# Editing a minibinder against a DUF2262 domain-containing protein

The binder covered a sheet of strands on a DUF2262 domain-containing protein from Paenibacillus, along with neighbouring loops, part of a helix and the C-terminus. This surface mixed hydrophobic side chains with serines and many acidic residues.

Target sequence: MNNVEIQDEFWGMIVKDRDIDLYTCRKLLKGEEIEVAFMPDEDDLHEVIEYAKEIFSHLEENDMAFREYAADEVLNHCREYIVEGAVITKEELANRMWIESFSVGSGKSFDLSYNDDGICGNHIIMVFVDEQGEPCGVDIAG

Starting 63-residue minibinder: MTEQEYKRELMEHVDFSDRIEMLLAVEAFKLLMKRAGFTAKEASEYLIETGDYEEVYKEVKAL

Folding the sequences together gives this model.
Amino acid sequence: MNNVEIQDEFWGMIVKDRDIDLYTCRKLLKGEEIEVAFMPDEDDLHEVIEYAKEIFSHLEENDMAFREYAADEVLNHCREYIVEGAVITKEELANRMWIESFSVGSGKSFDLSYNDDGICGNHIIMVFVDEQGEPCGVDIAG
Amino acid sequence: MTEQEYKRELMEHVDFSDRIEMLLAVEAFKLLMKRAGFTAKEASEYLIETGDYEEVYKEVKAL
Repeated sequence: MNNVEIQDEFWGMIVKDRDIDLYTCRKLLKGEEIEVAFMPDEDDLHEVIEYAKEIFSHLEENDMAFREYAADEVLNHCREYIVEGAVITKEELANRMWIESFSVGSGKSFDLSYNDDGICGNHIIMVFVDEQGEPCGVDIAG
Repeated sequence: MTEQEYKRELMEHVDFSDRIEMLLAVEAFKLLMKRAGFTAKEASEYLIETGDYEEVYKEVKAL
């Protein structure tokens, strides 16, 4: 078992403490600490780390757009997860969402994991984003 | 059911208190289809039945 620690000027300490190709760090996004995961596929780890900087910048600029996409998908396709009795608009759900983490996986696609202030109970809203930066699906985890 | 619906069914079985397990489940699902030729149905059912997403991820990464 090899525990690897990598210092990166942007990401800080990146660690691999599992016997798999998965690396993590913690980073502040809009004043909140999030977890970032790097899951290199056929790309070398440094390429994934650099690409993740583009994703981070994209998130800083477009977070609300991702939250609005997710809220729309939840209200249209996942409404059964919304706690009983909640009356909520797309705008209200999007405004109560907060990113907890993102990961970069195979094909340079990425996932965002959102806390939703308990609107979907004990679940997490996951948003999948393609390599063009376009959201392409939502899952409810838990 | 669509691919997204099969993925969602898988995610309902994942312990979301463990962020890494969530990530491994999603990535293993994608790689089973991409590298092992699984349909979305087969990938979802396989991961739900095995319940060891890290092991499946390791195996499918070797393909």

All structures and binding changes were computed, with none measured in the lab. Each mutant was built on and compared with the template, the best design up to that point. Edited positions always belong to the binder.

## 1. R8->V

R8->V was predicted to be inconsequential. In helix 1, arginine had packed against target C78, hydrogen-bonded to the V138 backbone and formed a salt bridge with D139. Valine only packed against D139, suggesting that those polar contacts were dispensable.

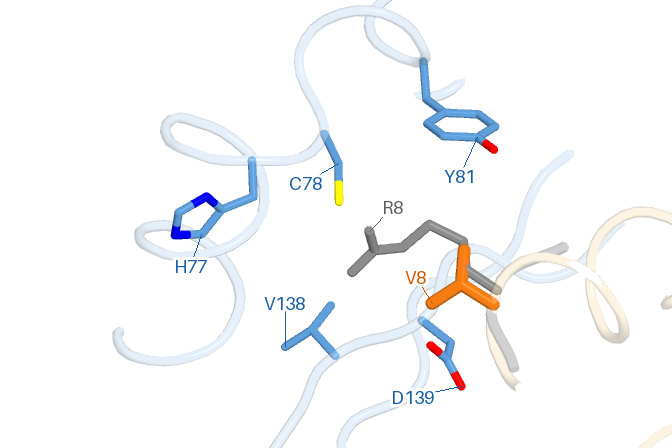
R8->V beside target C78, V138 and D139, with the old side chain gray, the new one orange and target residues blue. Dashes in these pictures mark polar contacts in a single prediction; the text goes by what most predictions agree on, which may be fewer bonds.

## 2. K7->F + R8->E

Predicted binding of the K7->F + R8->E mutant was equivalent to the template's. Phenylalanine kept the lysine's packing against target F128 and D139. Glutamate replaced the salt bridge to D139 with a like-charge approach, so either position 8 tolerated acid or other changes compensated.

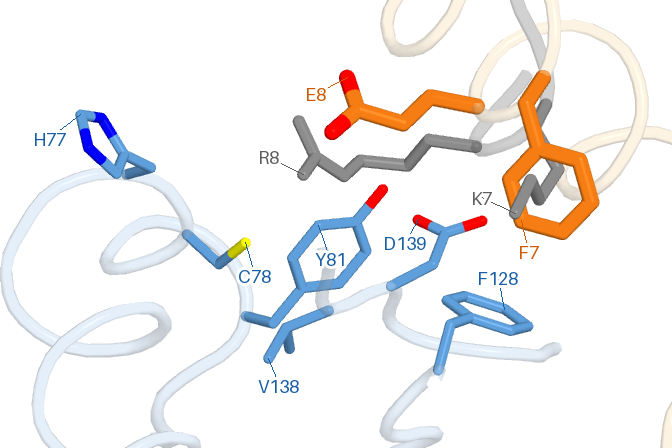
K7->F + R8->E near target Y81, F128 and D139.

## 3. K7->H + V14->N

With K7->H + V14->N, the modelled grip stayed about the same. Histidine remained against target F128 and hydrogen-bonded to D139. In the loop after helix 1, asparagine only grazed target G142, as valine had.

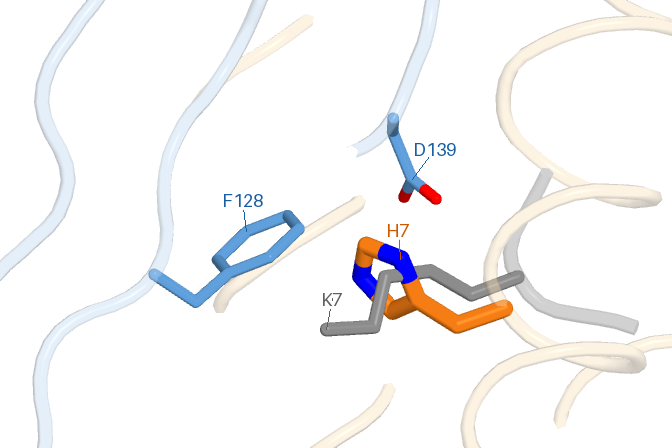
K7->H beside target F128 and D139.

## 4. V14->A

V14->A left predicted binding steady, and the starting design remained the template. Alanine lost valine's marginal contact with target G142. Together with the asparagine mutant, this suggested that position 14 contributed little.

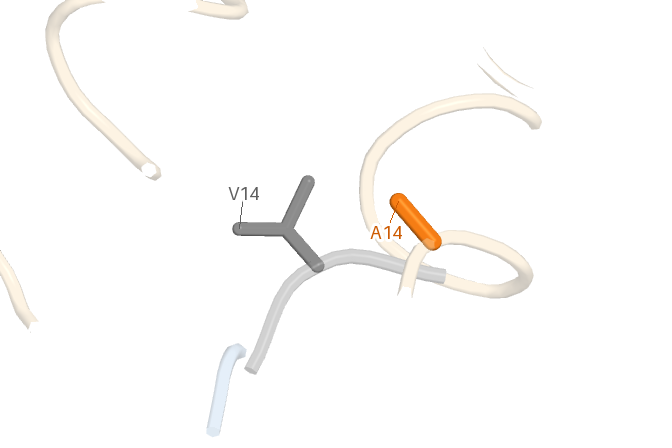
V14->A, with the old binder laid onto the new pose and no target residue close enough to draw.

## 5. F16->Y

The computed effect of F16->Y was negligible. This loop phenylalanine had rested on target N122, I124 and G142. Tyrosine also reached H123 and A141 and hydrogen-bonded to the N122 backbone, but the wider contact brought no evident benefit.

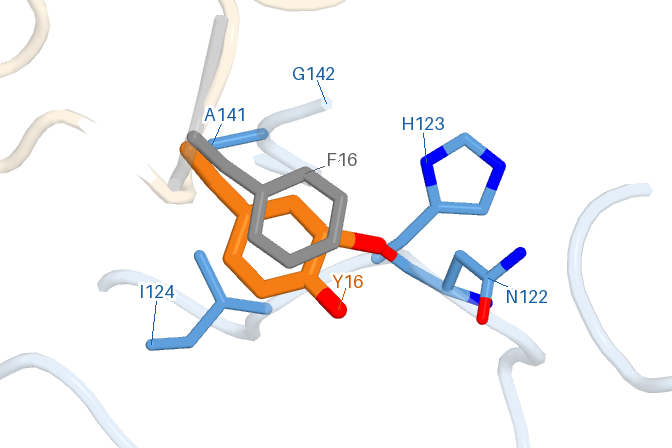
F16->Y among target N122, H123, I124, A141 and G142.

## 6. F16->W + K34->R

The F16->W + K34->R mutant was predicted to bind about as well as the template. Tryptophan reached the same target residues as tyrosine, again suggesting little value in a larger ring. In helix 2, arginine preserved the lysine's salt bridge to target D41.

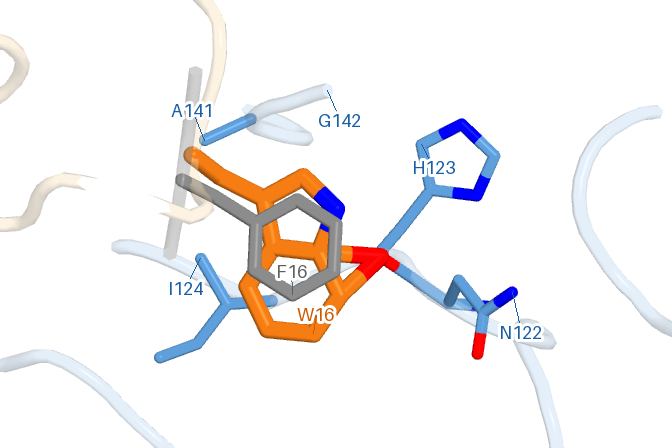
F16->W among target N122, H123, I124, A141 and G142.

## 7. E27->K + K30->E

With E27->K + K30->E, the expected grip was essentially unchanged. Lysine 27 still packed against target M39 but lost the glutamate's hydrogen bonds to S106. Glutamate 30 gave up the hydrogen bond to target S109 and found no lasting partner. These helix 2 bonds appeared expendable, at least when the charges were swapped together.

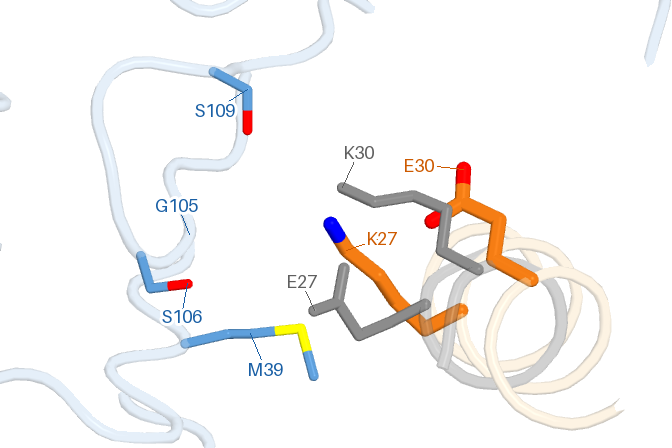
E27->K + K30->E near target M39, S106 and S109.

## 8. K30->L

K30->L weakened predicted binding, and the mutant could not be placed reliably on the target. Leucine could not supply the lysine's hydrogen bond to target S109, but the tolerated glutamate had also lacked it. A hydrophobic side chain may have been ill suited to this polar spot.

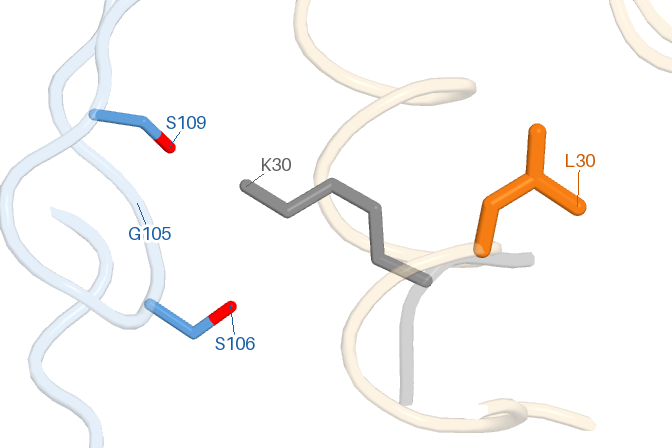
K30->L near target G105, S106 and S109, with the mutant laid onto the earlier design's pose.

## 9. R19->K + L23->A

R19->K + L23->A was predicted to be highly beneficial, and this mutant became the template. In helix 2, arginine had hydrogen-bonded to target S101, whereas lysine packed against S101 and formed a salt bridge with E100. Leucine had rested on target S103, while alanine contacted M39. The new charge pair and reduced bulk may have seated the helix better on the sheet, although neither edit was tested alone.

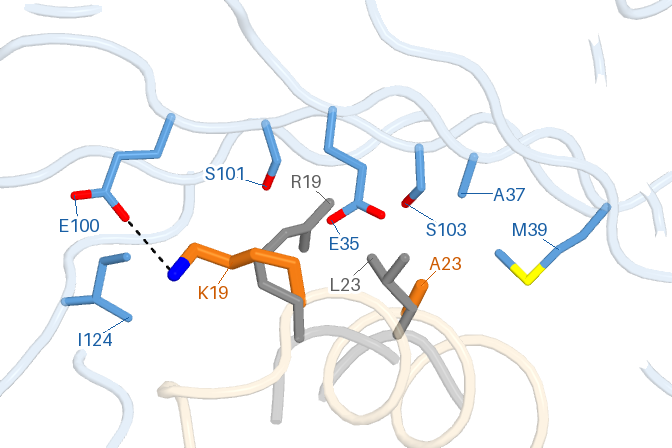
R19->K + L23->A near target M39, E100, S101 and S103.

## 10. R35->W

Computed binding of the R35->W mutant was worse than the template's. Tryptophan packed against target E42 in place of the arginine's salt bridge to D41. Binder K34 also lost its bridge to D41, and binder E27 approached that like charge. This acidic loop probably favored a positive partner over an aromatic one.

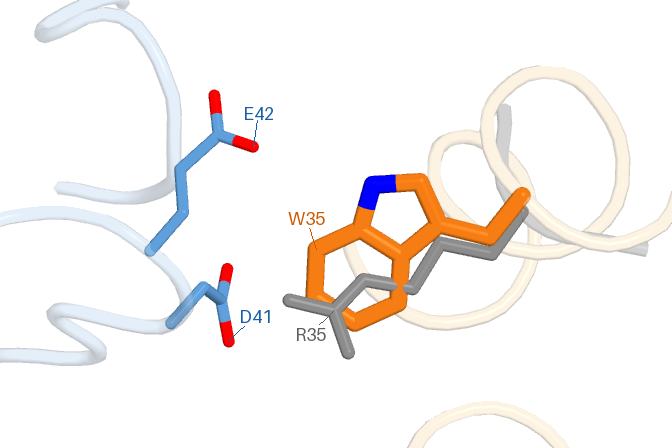
R35->W beside target D41 and E42.

## 11. K7->R + E12->D

With K7->R + E12->D, the modelled grip barely changed. Arginine stayed against target F128 and formed a salt bridge with D139, where the template's lysine had paired with D111. Also in helix 1, the shorter aspartate lost the glutamate's hydrogen bond to target Y81, with no apparent net cost.

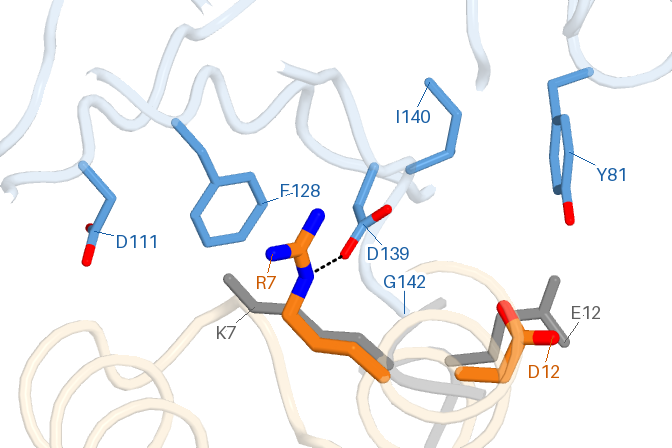
K7->R + E12->D near target Y81, D111, F128 and D139.

## 12. I20->L + E27->W

I20->L + E27->W made predicted binding deteriorate sharply. In helix 2, leucine kept contact with target L22 and T24 but lost R18 and E35. Tryptophan exchanged the hydrogen bonds to target S106 for one to S103, while binder A23 lost contact with target M39. Because lysine 27 had lacked the S106 bonds without penalty, tryptophan's bulk or the altered shape at position 20 seemed likelier causes.

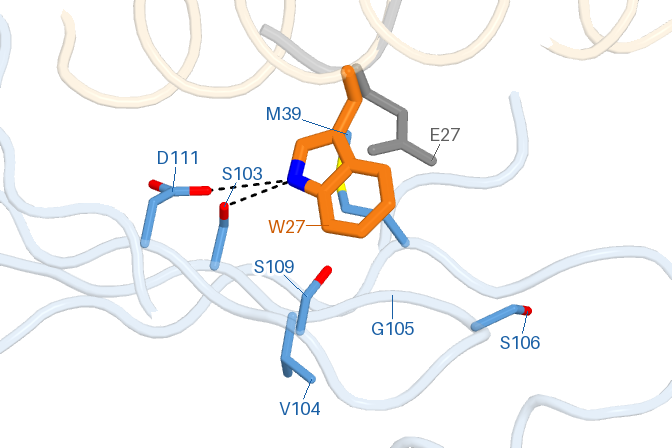
E27->W near target M39, S103, G105 and S106.

## 13. F16->P

The computed effect of F16->P was a large gain, and the edit was carried forward. Proline kept the phenylalanine's contacts with target I124 and G142 but lost A141, so its contacts did not explain the gain. Since larger rings had made no difference, proline may have helped by stiffening the loop before helix 2.

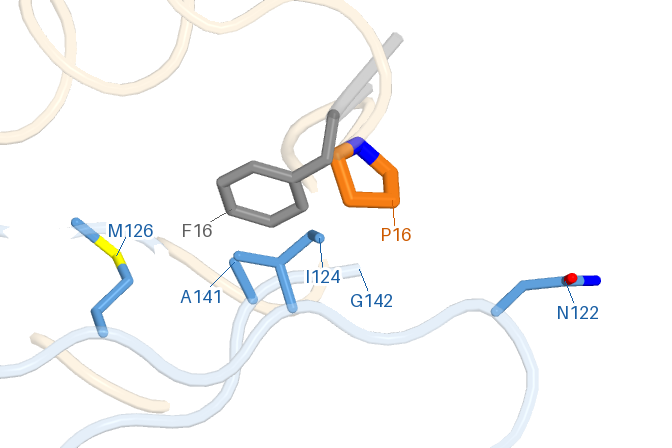
F16->P near target I124, A141 and G142.

## 14. K7->F + E54->R

The K7->F + E54->R mutant was predicted to bind better and became the template. Phenylalanine packed against target F128 and D139, where lysine had touched only F128. In helix 4, glutamate had paired with target R18, whereas arginine bridged both D17 and D19, and binder K58 lost its bridge to D19. A positive charge plausibly suited this mostly acidic loop. K7->F had appeared earlier in a neutral pair, which pointed toward E54->R without isolating it.

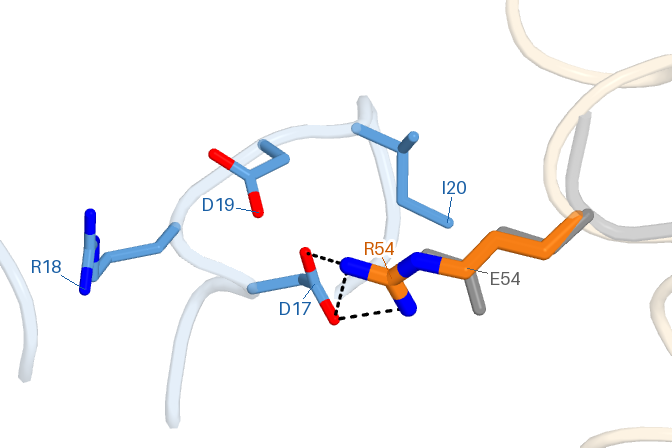
E54->R beside target D17, R18, D19 and I20.

## 15. E12->D + L31->I

With E12->D + L31->I, the expected grip weakened. Aspartate again lost the hydrogen bond to target Y81. In helix 2, isoleucine only brushed target S106, much as leucine had, and binder K30 lost its bond to the S106 backbone. E12->D had been tolerated in another pair, so the β-branched isoleucine may have disturbed the helix, but the cause remained uncertain.

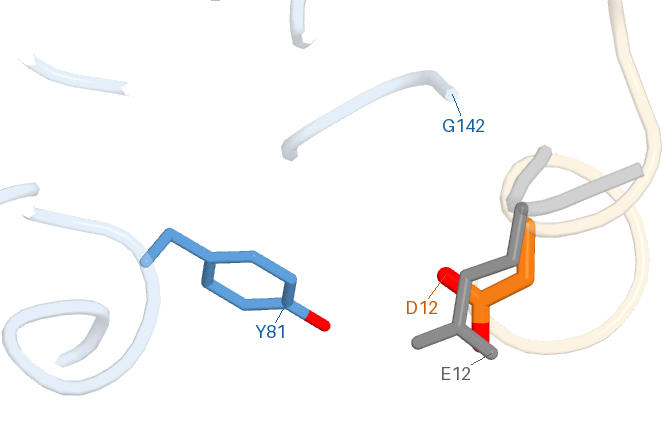
E12->D near target Y81 and G142.

## 16. K19->T + I20->K

K19->T + I20->K lowered predicted binding. Threonine hydrogen-bonded to target E35 but gave up the salt bridge to E100. Lysine 20 traded the isoleucine's packing on target E35 for contacts with L22 and T24 and a bridge to D17. Binder A23 lost target M39, and binder K34 lost both its salt bridges, suggesting that helix 2 had shifted.

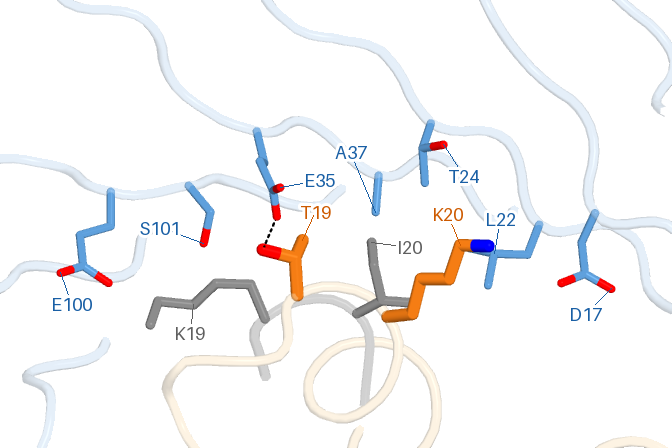
K19->T + I20->K near target D17, L22, E35 and E100.

## 17. K34->E

K34->E was predicted to be detrimental, and the template was retained. Lysine had bridged target D41 and E42, whereas glutamate made no persistent contact. Given the earlier tolerance of arginine, repulsion from this acidic loop was the likely cause.

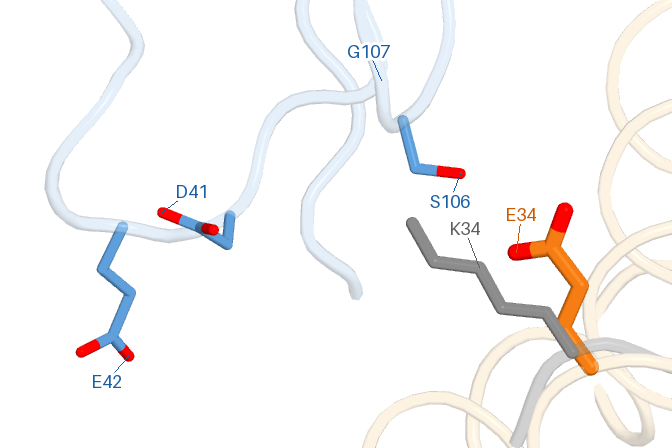
K34->E near target D41 and E42.

## What the predictions favored

The best design was mutant 14, carrying K7->F + F16->P + R19->K + L23->A + E54->R. It was predicted to bind far better than the starting design, with a confidently modelled interface.

Final sequence: MTEQEYFRELMEHVDPSDKIEMALAVEAFKLLMKRAGFTAKEASEYLIETGDYREVYKEVKAL

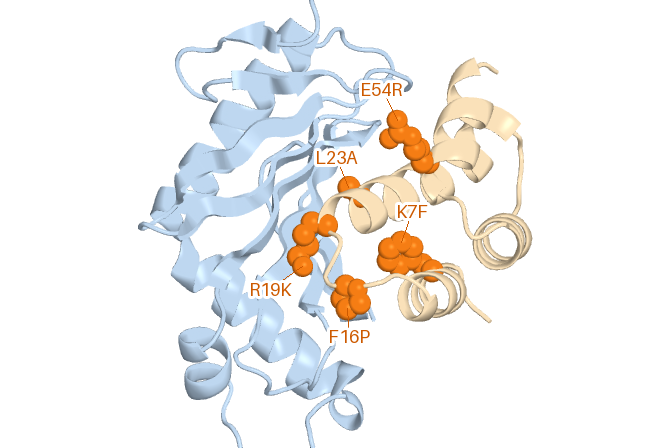
The final complex, with the target pale blue, the binder pale orange and side chains that differ from the start shown as orange spheres.

The predictions favored positive binder side chains facing the target's acidic patches: lysine 19 at E100, lysine 34 and arginine 35 at D41 and E42, and arginine 54 at D17 and D19. Over the sheet they favored compact residues, with proline 16 against target I124 and alanine 23 against M39. Positions 19, 23 and 54 were supported only by paired edits.

Binder M11 and M22 packed against target M126 and A141, and binder Y57 and K61 engaged the loops around target D21 and P40, but these positions were never varied. Binder positions 7, 8 and 14 appeared permissive, and larger aromatics at 16 added nothing.

The predictions argued against leucine at binder position 30, acid at 34 and tryptophan at 35. Less certainly, since the edits came in pairs, they also disfavored tryptophan at 27, threonine at 19, isoleucine at 31 and replacing the isoleucine at 20.